The target is a nucleoside 2-deoxyribosyltransferase domain-containing protein from Clostridium sp., possibly just one domain of it.

Target sequence: MKIKYYGDKIEKSTRAISLCGPTPRNNKVTSWRKEALNILQNINYDGIVYVPELKDETPVFKTKDEQVSWERDCYMNSNVLLFWVPRKFPSMLGLTTNVEFGYWLKSKKCIYGRPDGAYRTHYLDWLYNLEYNKNPINSLEELLKQAVKMSKGEQL

Starting binder: MDESEYARLSEEEFIDLIKRALRAAFDEPDEEPFFFVGEILLFYFYQGGDEEGFRDLTAIFRDYEEDANSPAFFDALREALRRVEERRRRR

The predicted pose of the binder on its target:
Amino acid sequence: MKIKYYGDKIEKSTRAISLCGPTPRNNKVTSWRKEALNILQNINYDGIVYVPELKDETPVFKTKDEQVSWERDCYMNSNVLLFWVPRKFPSMLGLTTNVEFGYWLKSKKCIYGRPDGAYRTHYLDWLYNLEYNKNPINSLEELLKQAVKMSKGEQL
Amino acid sequence: MDESEYARLSEEEFIDLIKRALRAAFDEPDEEPFFFVGEILLFYFYQGGDEEGFRDLTAIFRDYEEDANSPAFFDALREALRRVEERRRRR
């Protein structure tokens, strides 16, 4: 598995998963993406995984436009866009996630989940069902297992 | 508004709805008005939007996610929407 963080070189690949979703507002809240990487390792994912976070606390972008450009390039070069939305007010808002989900959903490469009781996810659930005829997955582990299958071209 | 109604709005209707939501957020003492804007934008970008609008709005949310009630955030959103409208007229 190749792990790519903010500022890392984006590679062309036949198998890449972008981990989309809310980022914690402060460094005291553990990112769900750390658990996601552990799960991907345990299930022997052998592709690229893009983690739109800093690897450490060292900034890598001079502007937010550079950050958005890097994220767009990751999503363009991923064959799976995994959206995990553990939104919780006020520690994990993820307002940007709504914009990204709307923009990328018709690409047909999204897979979506959120824990039960996630904050204000009703419209995400509804739109996902409209476009994909699927319900959100409520387990991060199950979401990642299905994302790996989807990355291989397997029908879920 | 019903989810199916959001899915059928025109671009002009979305922009008008976002503008009204932003005005209400400024006037209302109530809770998290910017989540309403985020939900409207979900449907707006699902129906197409424009790439410059997507980049502008994404960058604005990244800049202000920790300070969503600031006048600067509100002003940035209004300016981004004005640019979206201007680009729409040129299409």
């Amino acid at each position: 598995m190749k792990i790519k963080y903010y500022g890392d070189k984006i590679e062309k690949s036949t198998r890449a998963i972008s981990l989309c979703g809310p980022t914690p507002r402060n460094n005291k809240v553990t990112s769900w993406r750390k658990e996601a990487l552990n799960i991907l390792q345990n299930i022997n994912y052998d592709g690229i995984v893009y983690v739109p976070e800093l690897k450490d606390e060292t900034p890598v972008f001079k502007t937010k436009d550079e950050q958005v450009s890097w994220e767009r390039d990751c999503y363009m070069n991923s064959n799976v866009l995994l959206f995990w939305v553990p939104r919780k007010f006020p520690s994990m808002l993820g307002l940007t996630t709504n914009v990204e989900f709307g923009y990328w959903l018709k690409s047909k490469k999204c897979i979506y989940g959120r824990p039960d009781g996630a904050y204000r996810t009703h419209y995400l659930d509804w739109l996902y069902n409209l476009e994909y005829n699927k319900n959100p997955i409520n387990s991060l582990e199950e979401l990642l297992k299905q994302a790996v299958k989807m990355s291989k071209g397997e029908q879920l | 508004m019903d989810e199916s109604e959001y899915a059928r709005l025109s671009e002009e209707e979305f922009i008008d709805l976002i503008k009204r939501a932003l005005r209400a957020a400024f006037d209302e003492p109530d809770e998290e008005p910017f989540f309403f804007v985020g939900e409207i934008l979900l449907f707006y970008f699902y129906q197409g939007g424009d790439e410059e609008g997507f980049r502008d709005l994404t960058a604005i949310f990244r800049d202000y996610e920790e300070d969503a009630n600031s006048p600067a955030f509100f002003d940035a959103l209004r300016e981004a929407l004005r640019r979206v409208e201007e680009r729409r007229r040129r299409r």

The site spans several target helices and nearby loops, mixing aromatic and aliphatic side chains with charged ones. A small helical binder lies against it. Every structure and effect on binding described here is computed, not measured. Each trial alters the baseline, the best design so far; changed residues are the binder's, and the partners they touch are the target's.

## Trial 1: Position 3

What does E to P at position 3 do? In the binder's first helix, E3 hydrogen bonds to the target's H122 and rests against H122, Y123 and W126.

Predicted affinity rises, and P3 joins the baseline. Proline gives up the hydrogen bond but keeps Y123 and W126. Its nonpolar ring probably suits these aromatics, and proline is often comfortable at the start of a helix.

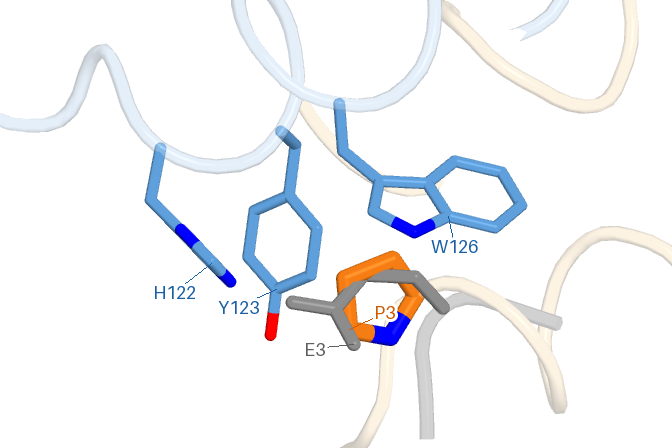
E to P at position 3 beside target H122, Y123 and W126, with the old side chain gray, the new one orange and target residues blue. These views use one predicted model apiece and draw its polar contacts as dashes; only those that persist from model to model count as bonds in the text.

## Trial 2: Positions 39 and 61

How do E to Q at position 39 and F to Y at position 61 fare? E39, in helix 3, forms a salt bridge with R120 and touches Y123. F61, in helix 4, meets L95, T96 and V99.

The modelled interaction gets weaker. Q39 keeps Y123 without the salt bridge, and Y61 loses V99. Either the missing charge or a hydroxyl in a greasy spot could be responsible.

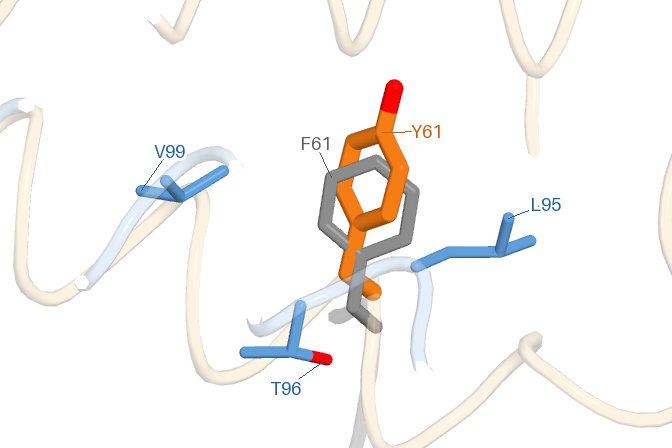
F to Y at position 61, with target L95, T96 and V99.

## Trial 3: Position 59

What about A to V at position 59, where the helix 4 alanine only grazes K64 and V68?

Predicted affinity falls. V59 settles against V68, so the contacts don't explain the loss. Valine's poorer fit to helical backbones may contribute.

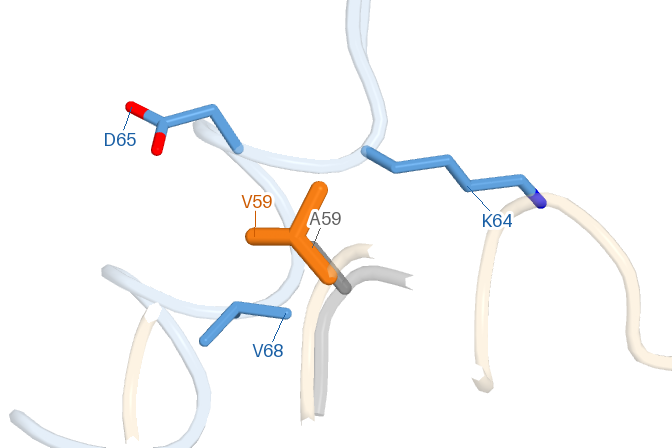
A to V at position 59, with target K64, D65 and V68.

## Trial 4: Positions 36 and 45

What follows F to L at position 36 and F to L at position 45? Both lie in helix 3, with F36 brushing R120 and F45 lying against V99 and Y103.

The modelled interaction gets much weaker. L36 has no lasting partner, while L45 keeps both neighbours and adds G102. The binder's E51 also loses a hydrogen bond to Y103. The larger rings may fill space better, though neither change is tested alone.

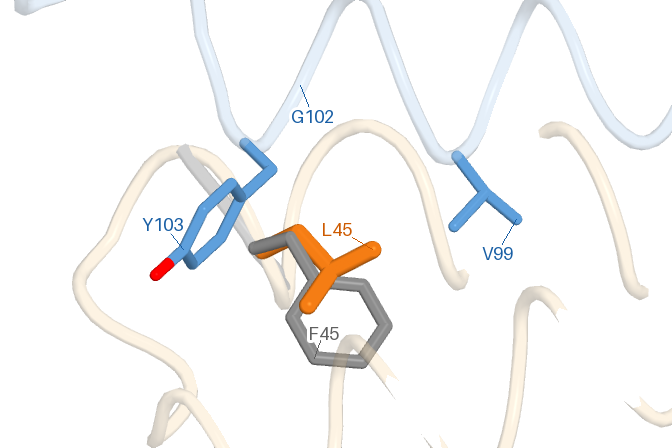
F to L at position 45, with target V99, G102 and Y103.

## Trial 5: Positions 31 and 65

Does side-chain length matter in E to D at position 31 and E to D at position 65? E31, in helix 3, touches F89. The loop residue E65 skims T23, R25, L93 and T96.

Predicted affinity drops. D31 keeps F89 and hydrogen bonds to Y119, while D65 makes a backbone hydrogen bond to R25. These added bonds leave the decline unexplained.

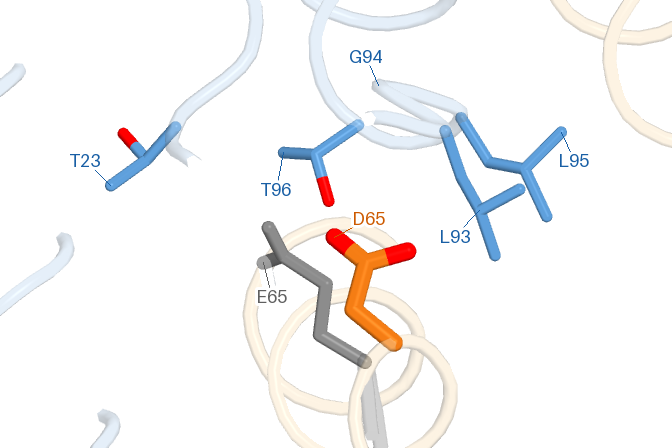
E to D at position 65, with target T23, L93, G94, L95 and T96.

## Trial 6: Positions 43 and 65

Where do F to V at position 43 and E to V at position 65 lead? F43, in helix 3, presses against Y123, W126 and L127, while E65 makes only glancing contacts.

The result is a far weaker modelled interaction. V43 loses W126 and scarcely reaches the other two. V65 gains contact and a backbone hydrogen bond with R25. Lost aromatic packing is a plausible cause, but the changes aren't separated.

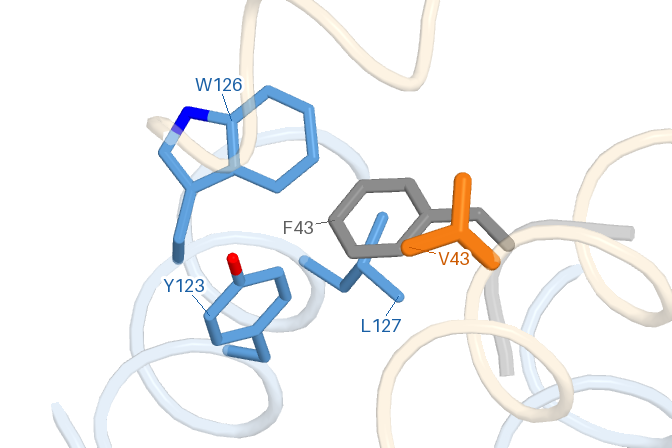
F to V at position 43, with target Y123, W126 and L127.

## Trial 7: Positions 34 and 66

What comes of F to Q at position 34 and E to R at position 66? F34, in helix 3, hardly touches L95, and the loop's E66 has a backbone hydrogen bond to R25.

Predicted affinity stays about level, so the baseline stands. Q34 rests on L95, and R66 finds no steady partner. Both positions seem peripheral, unless their effects cancel.

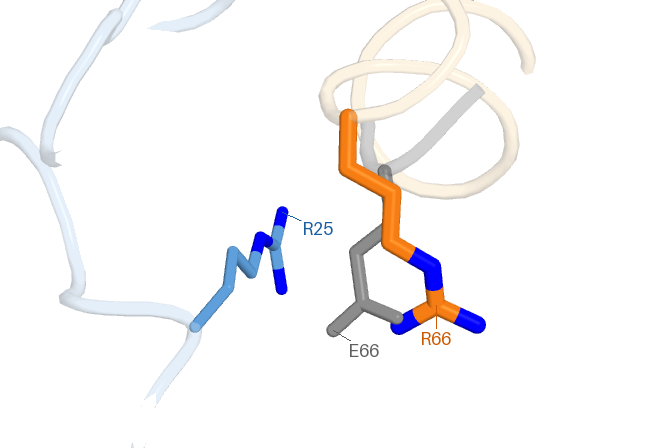
E to R at position 66, with target R25.

## Trial 8: Positions 6 and 34

How do Y to F at position 6 and F to Y at position 34 compare with the baseline? Y6, in helix 1, leans on the target's Y123, and F34 just brushes L95.

The modelled interaction is essentially unchanged, and neither change is kept. F6 retains Y123, while Y34 meets L95. A hydroxyl appears to matter little at either spot.

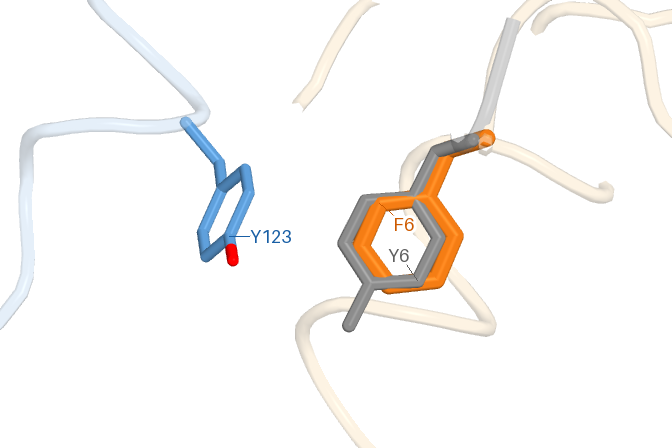
Y to F at position 6, with target Y123.

## Trial 9: Position 62

What happens with R to Y at position 62? From helix 4, R62 forms salt bridges with E71 and E100 and touches K64 and T96.

Predicted affinity declines. Y62 reaches K64, Q67, V68, E71 and T96 and hydrogen bonds to E71, but both salt bridges vanish. Wider contact apparently cannot replace a positive charge between two acids.

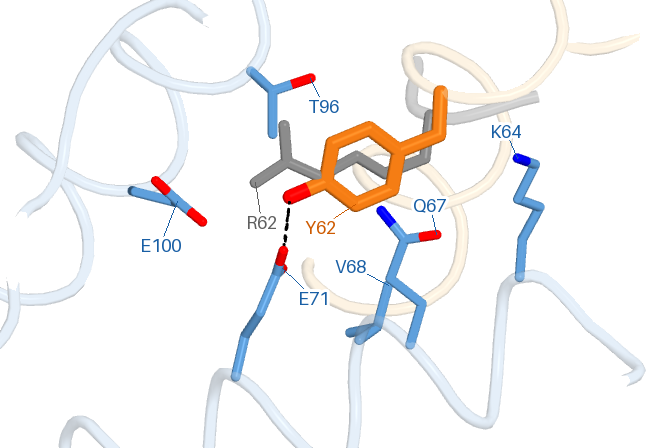
R to Y at position 62, with target K64, Q67, V68, E71, T96 and E100.

## Trial 10: Positions 31 and 38

What do E to L at position 31 and G to S at position 38 bring? In helix 3, E31 touches F89, and G38's backbone hydrogen bonds to N98.

The modelled interaction gets stronger, and both changes enter the baseline. L31 contacts F89 and L93, while S38 nestles against L95 and N98 and hydrogen bonds to N98. Leucine plausibly suits the hydrophobic loop, and serine may fill a small gap. Their shares of the gain are unknown.

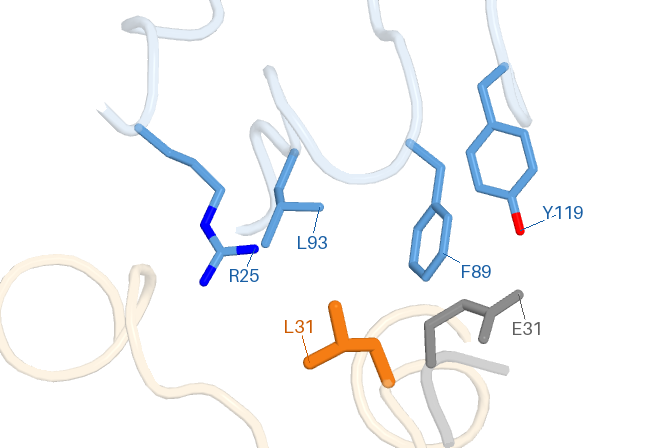
E to L at position 31, with target R25, F89, L93 and Y119.

## Trial 11: Positions 42 and 63

What is the effect of L to A at position 42 and D to E at position 63? L42, in helix 3, sits among N98, F101, Y123, L124 and L127. D63, in helix 4, touches K64.

Predicted affinity falls. E63 keeps K64, but A42 only grazes N98, V99, G102 and L127. An underfilled pocket is the likely explanation.

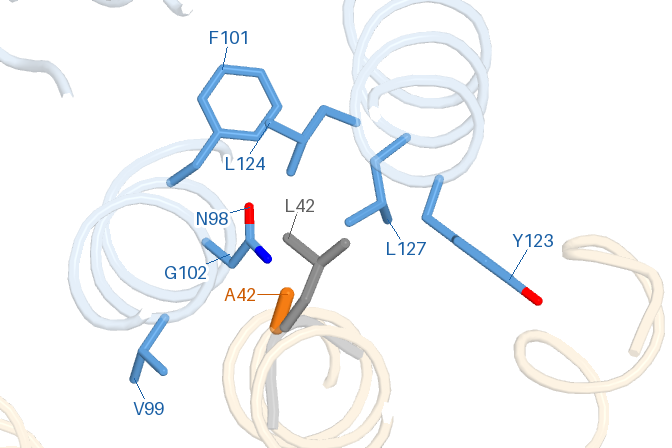
L to A at position 42, with target N98, F101, Y123, L124 and L127 among its neighbours.

## Trial 12: Positions 45 and 62

How does the design respond to F to I at position 45 and R to K at position 62? F45 contacts V99 and Y103, while R62 bridges E71 and E100 and touches T96.

The modelled interaction weakens sharply. I45 keeps both partners. K62 touches K64, V68 and T96 and pairs with E71, but loses E100. The binder's Y46 also loses its backbone hydrogen bond with G102. Arginine's broad charged tip, phenylalanine's bulk or both may be needed.

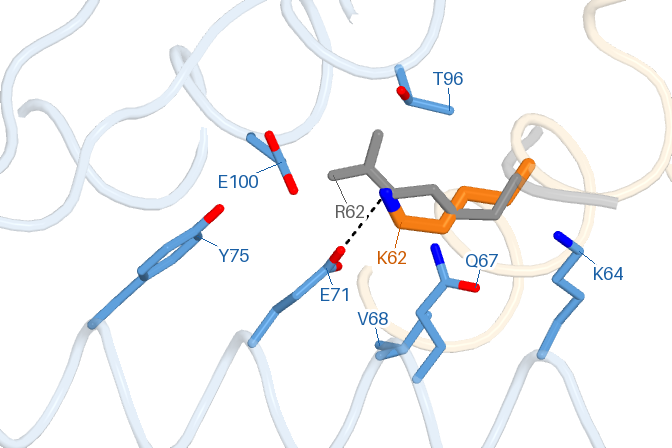
R to K at position 62, with target residues including K64, V68, E71, T96 and E100.

## Trial 13: Positions 51 and 55

What about E to P at position 51 and R to H at position 55, both in helix 4? E51 pairs with R72 and hydrogen bonds to Y103. R55 pairs with D65 and hydrogen bonds to S69, but lies near the like-charged R72.

Predicted affinity barely moves, leaving the baseline in place. P51 just skims Y103. H55 hydrogen bonds to D65 and touches D65, V68 and S69. New packing and relief from repulsion may offset the lost salt bridges.

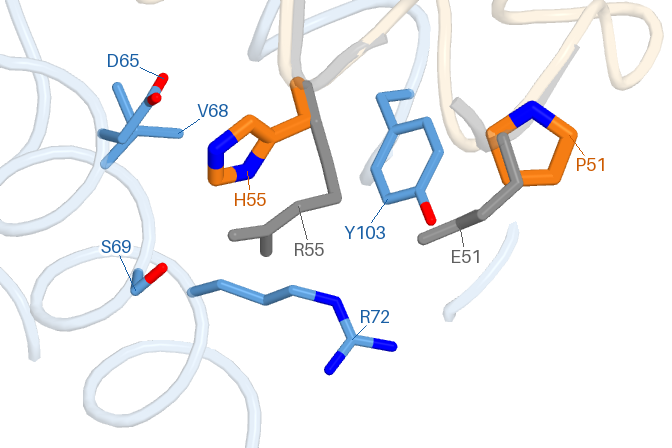
R to H at position 55 and E to P at position 51, with target D65, V68, S69, R72 and Y103.

## Trial 14: Positions 3 and 42

What follows P to Y at position 3 and L to R at position 42? In the current baseline, P3 rests on H122, Y123 and W126, and L42 occupies the pocket beside F101, L124 and L127.

Predicted affinity falls steeply. The binder's placement is too uncertain to read new contacts. Burying a charge in that pocket would probably be costly, though Y3 may also contribute.

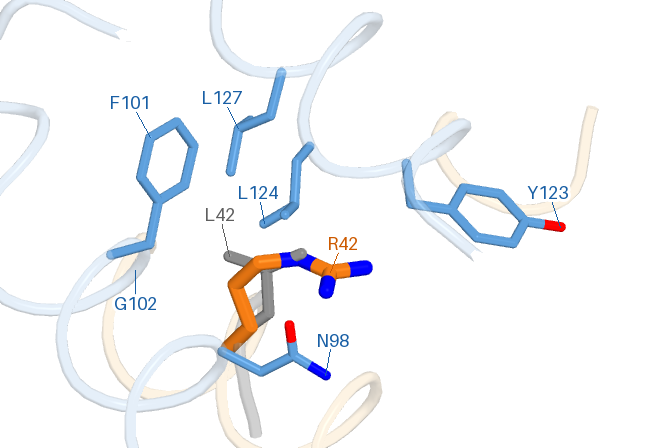
L to R at position 42, with target N98, F101, G102, Y123, L124 and L127.

## Trial 15: Position 42

What does L to A at position 42 do alone, replacing the leucine among N98, F101, Y123, L124 and L127?

The modelled interaction gets much weaker. A42 makes only faint contacts and no longer reaches F101, Y123 or L124, suggesting that leucine's nonpolar bulk anchors the helix. The contacts don't show why the loss was smaller alongside E63.

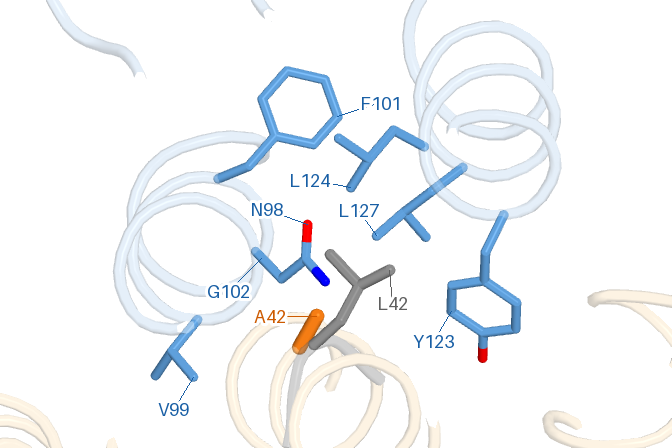
L to A at position 42, with target residues including F101, Y123, L124 and L127.

## Trial 16: Position 55

And R to H at position 55 by itself? R55 bonds with D65 and S69, close to R72.

Predicted affinity holds roughly steady, and the baseline keeps R55. H55 hydrogen bonds to D65 and touches D65 and V68. Since the outcome is similar with or without P51, E51's side-chain bonds also look dispensable.

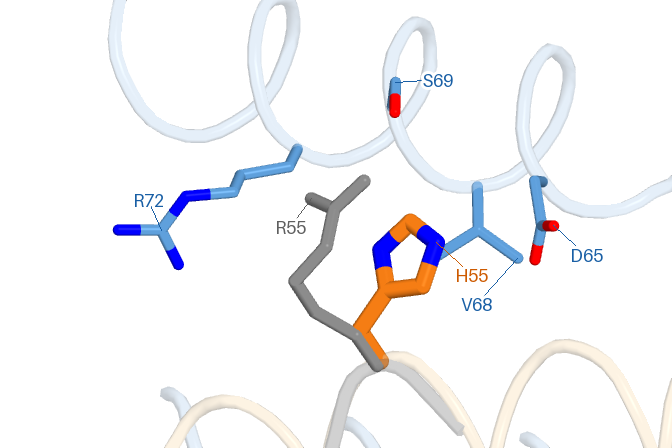
R to H at position 55, with target D65, V68, S69 and R72.

## What the predictions favor

The best design comes from trial 10 and carries P3, L31 and S38. Its interface is confidently modelled, and its predicted affinity is far above the start's.

Final binder: MDPSEYARLSEEEFIDLIKRALRAAFDEPDLEPFFFVSEILLFYFYQGGDEEGFRDLTAIFRDYEEDANSPAFFDALREALRRVEERRRRR

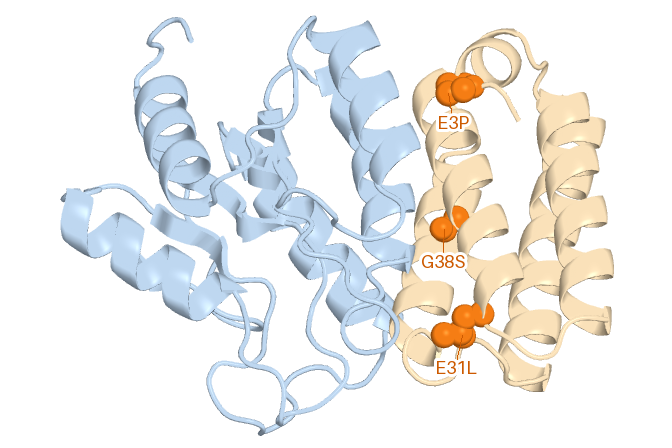
The final complex, with the target pale blue, the binder pale orange and side chains that differ from the start as orange spheres.

The predictions favor a hydrophobic face on binder helix 3, with leucine at 42 filling the target's pocket. Phenylalanines at 43, 45 and 61 look worth keeping, although each was changed only in a pair. The binder's F35 and Y46 make extensive contacts but remain untested.

Around that core, the models prefer arginine at 62 to bridge the target's E71 and E100, proline at 3 against its aromatics, and leucine at 31 together with serine at 38. An acid at 39, facing R120, may also help. Binder positions 6, 34, 51, 55 and 66 appear tolerant of the changes tried.

The predictions argue against shrinking the core side chains, putting valine at 59 and, less certainly, placing a charge at 42. They also warn against trading away the paired salt bridges at 62 for broader contact.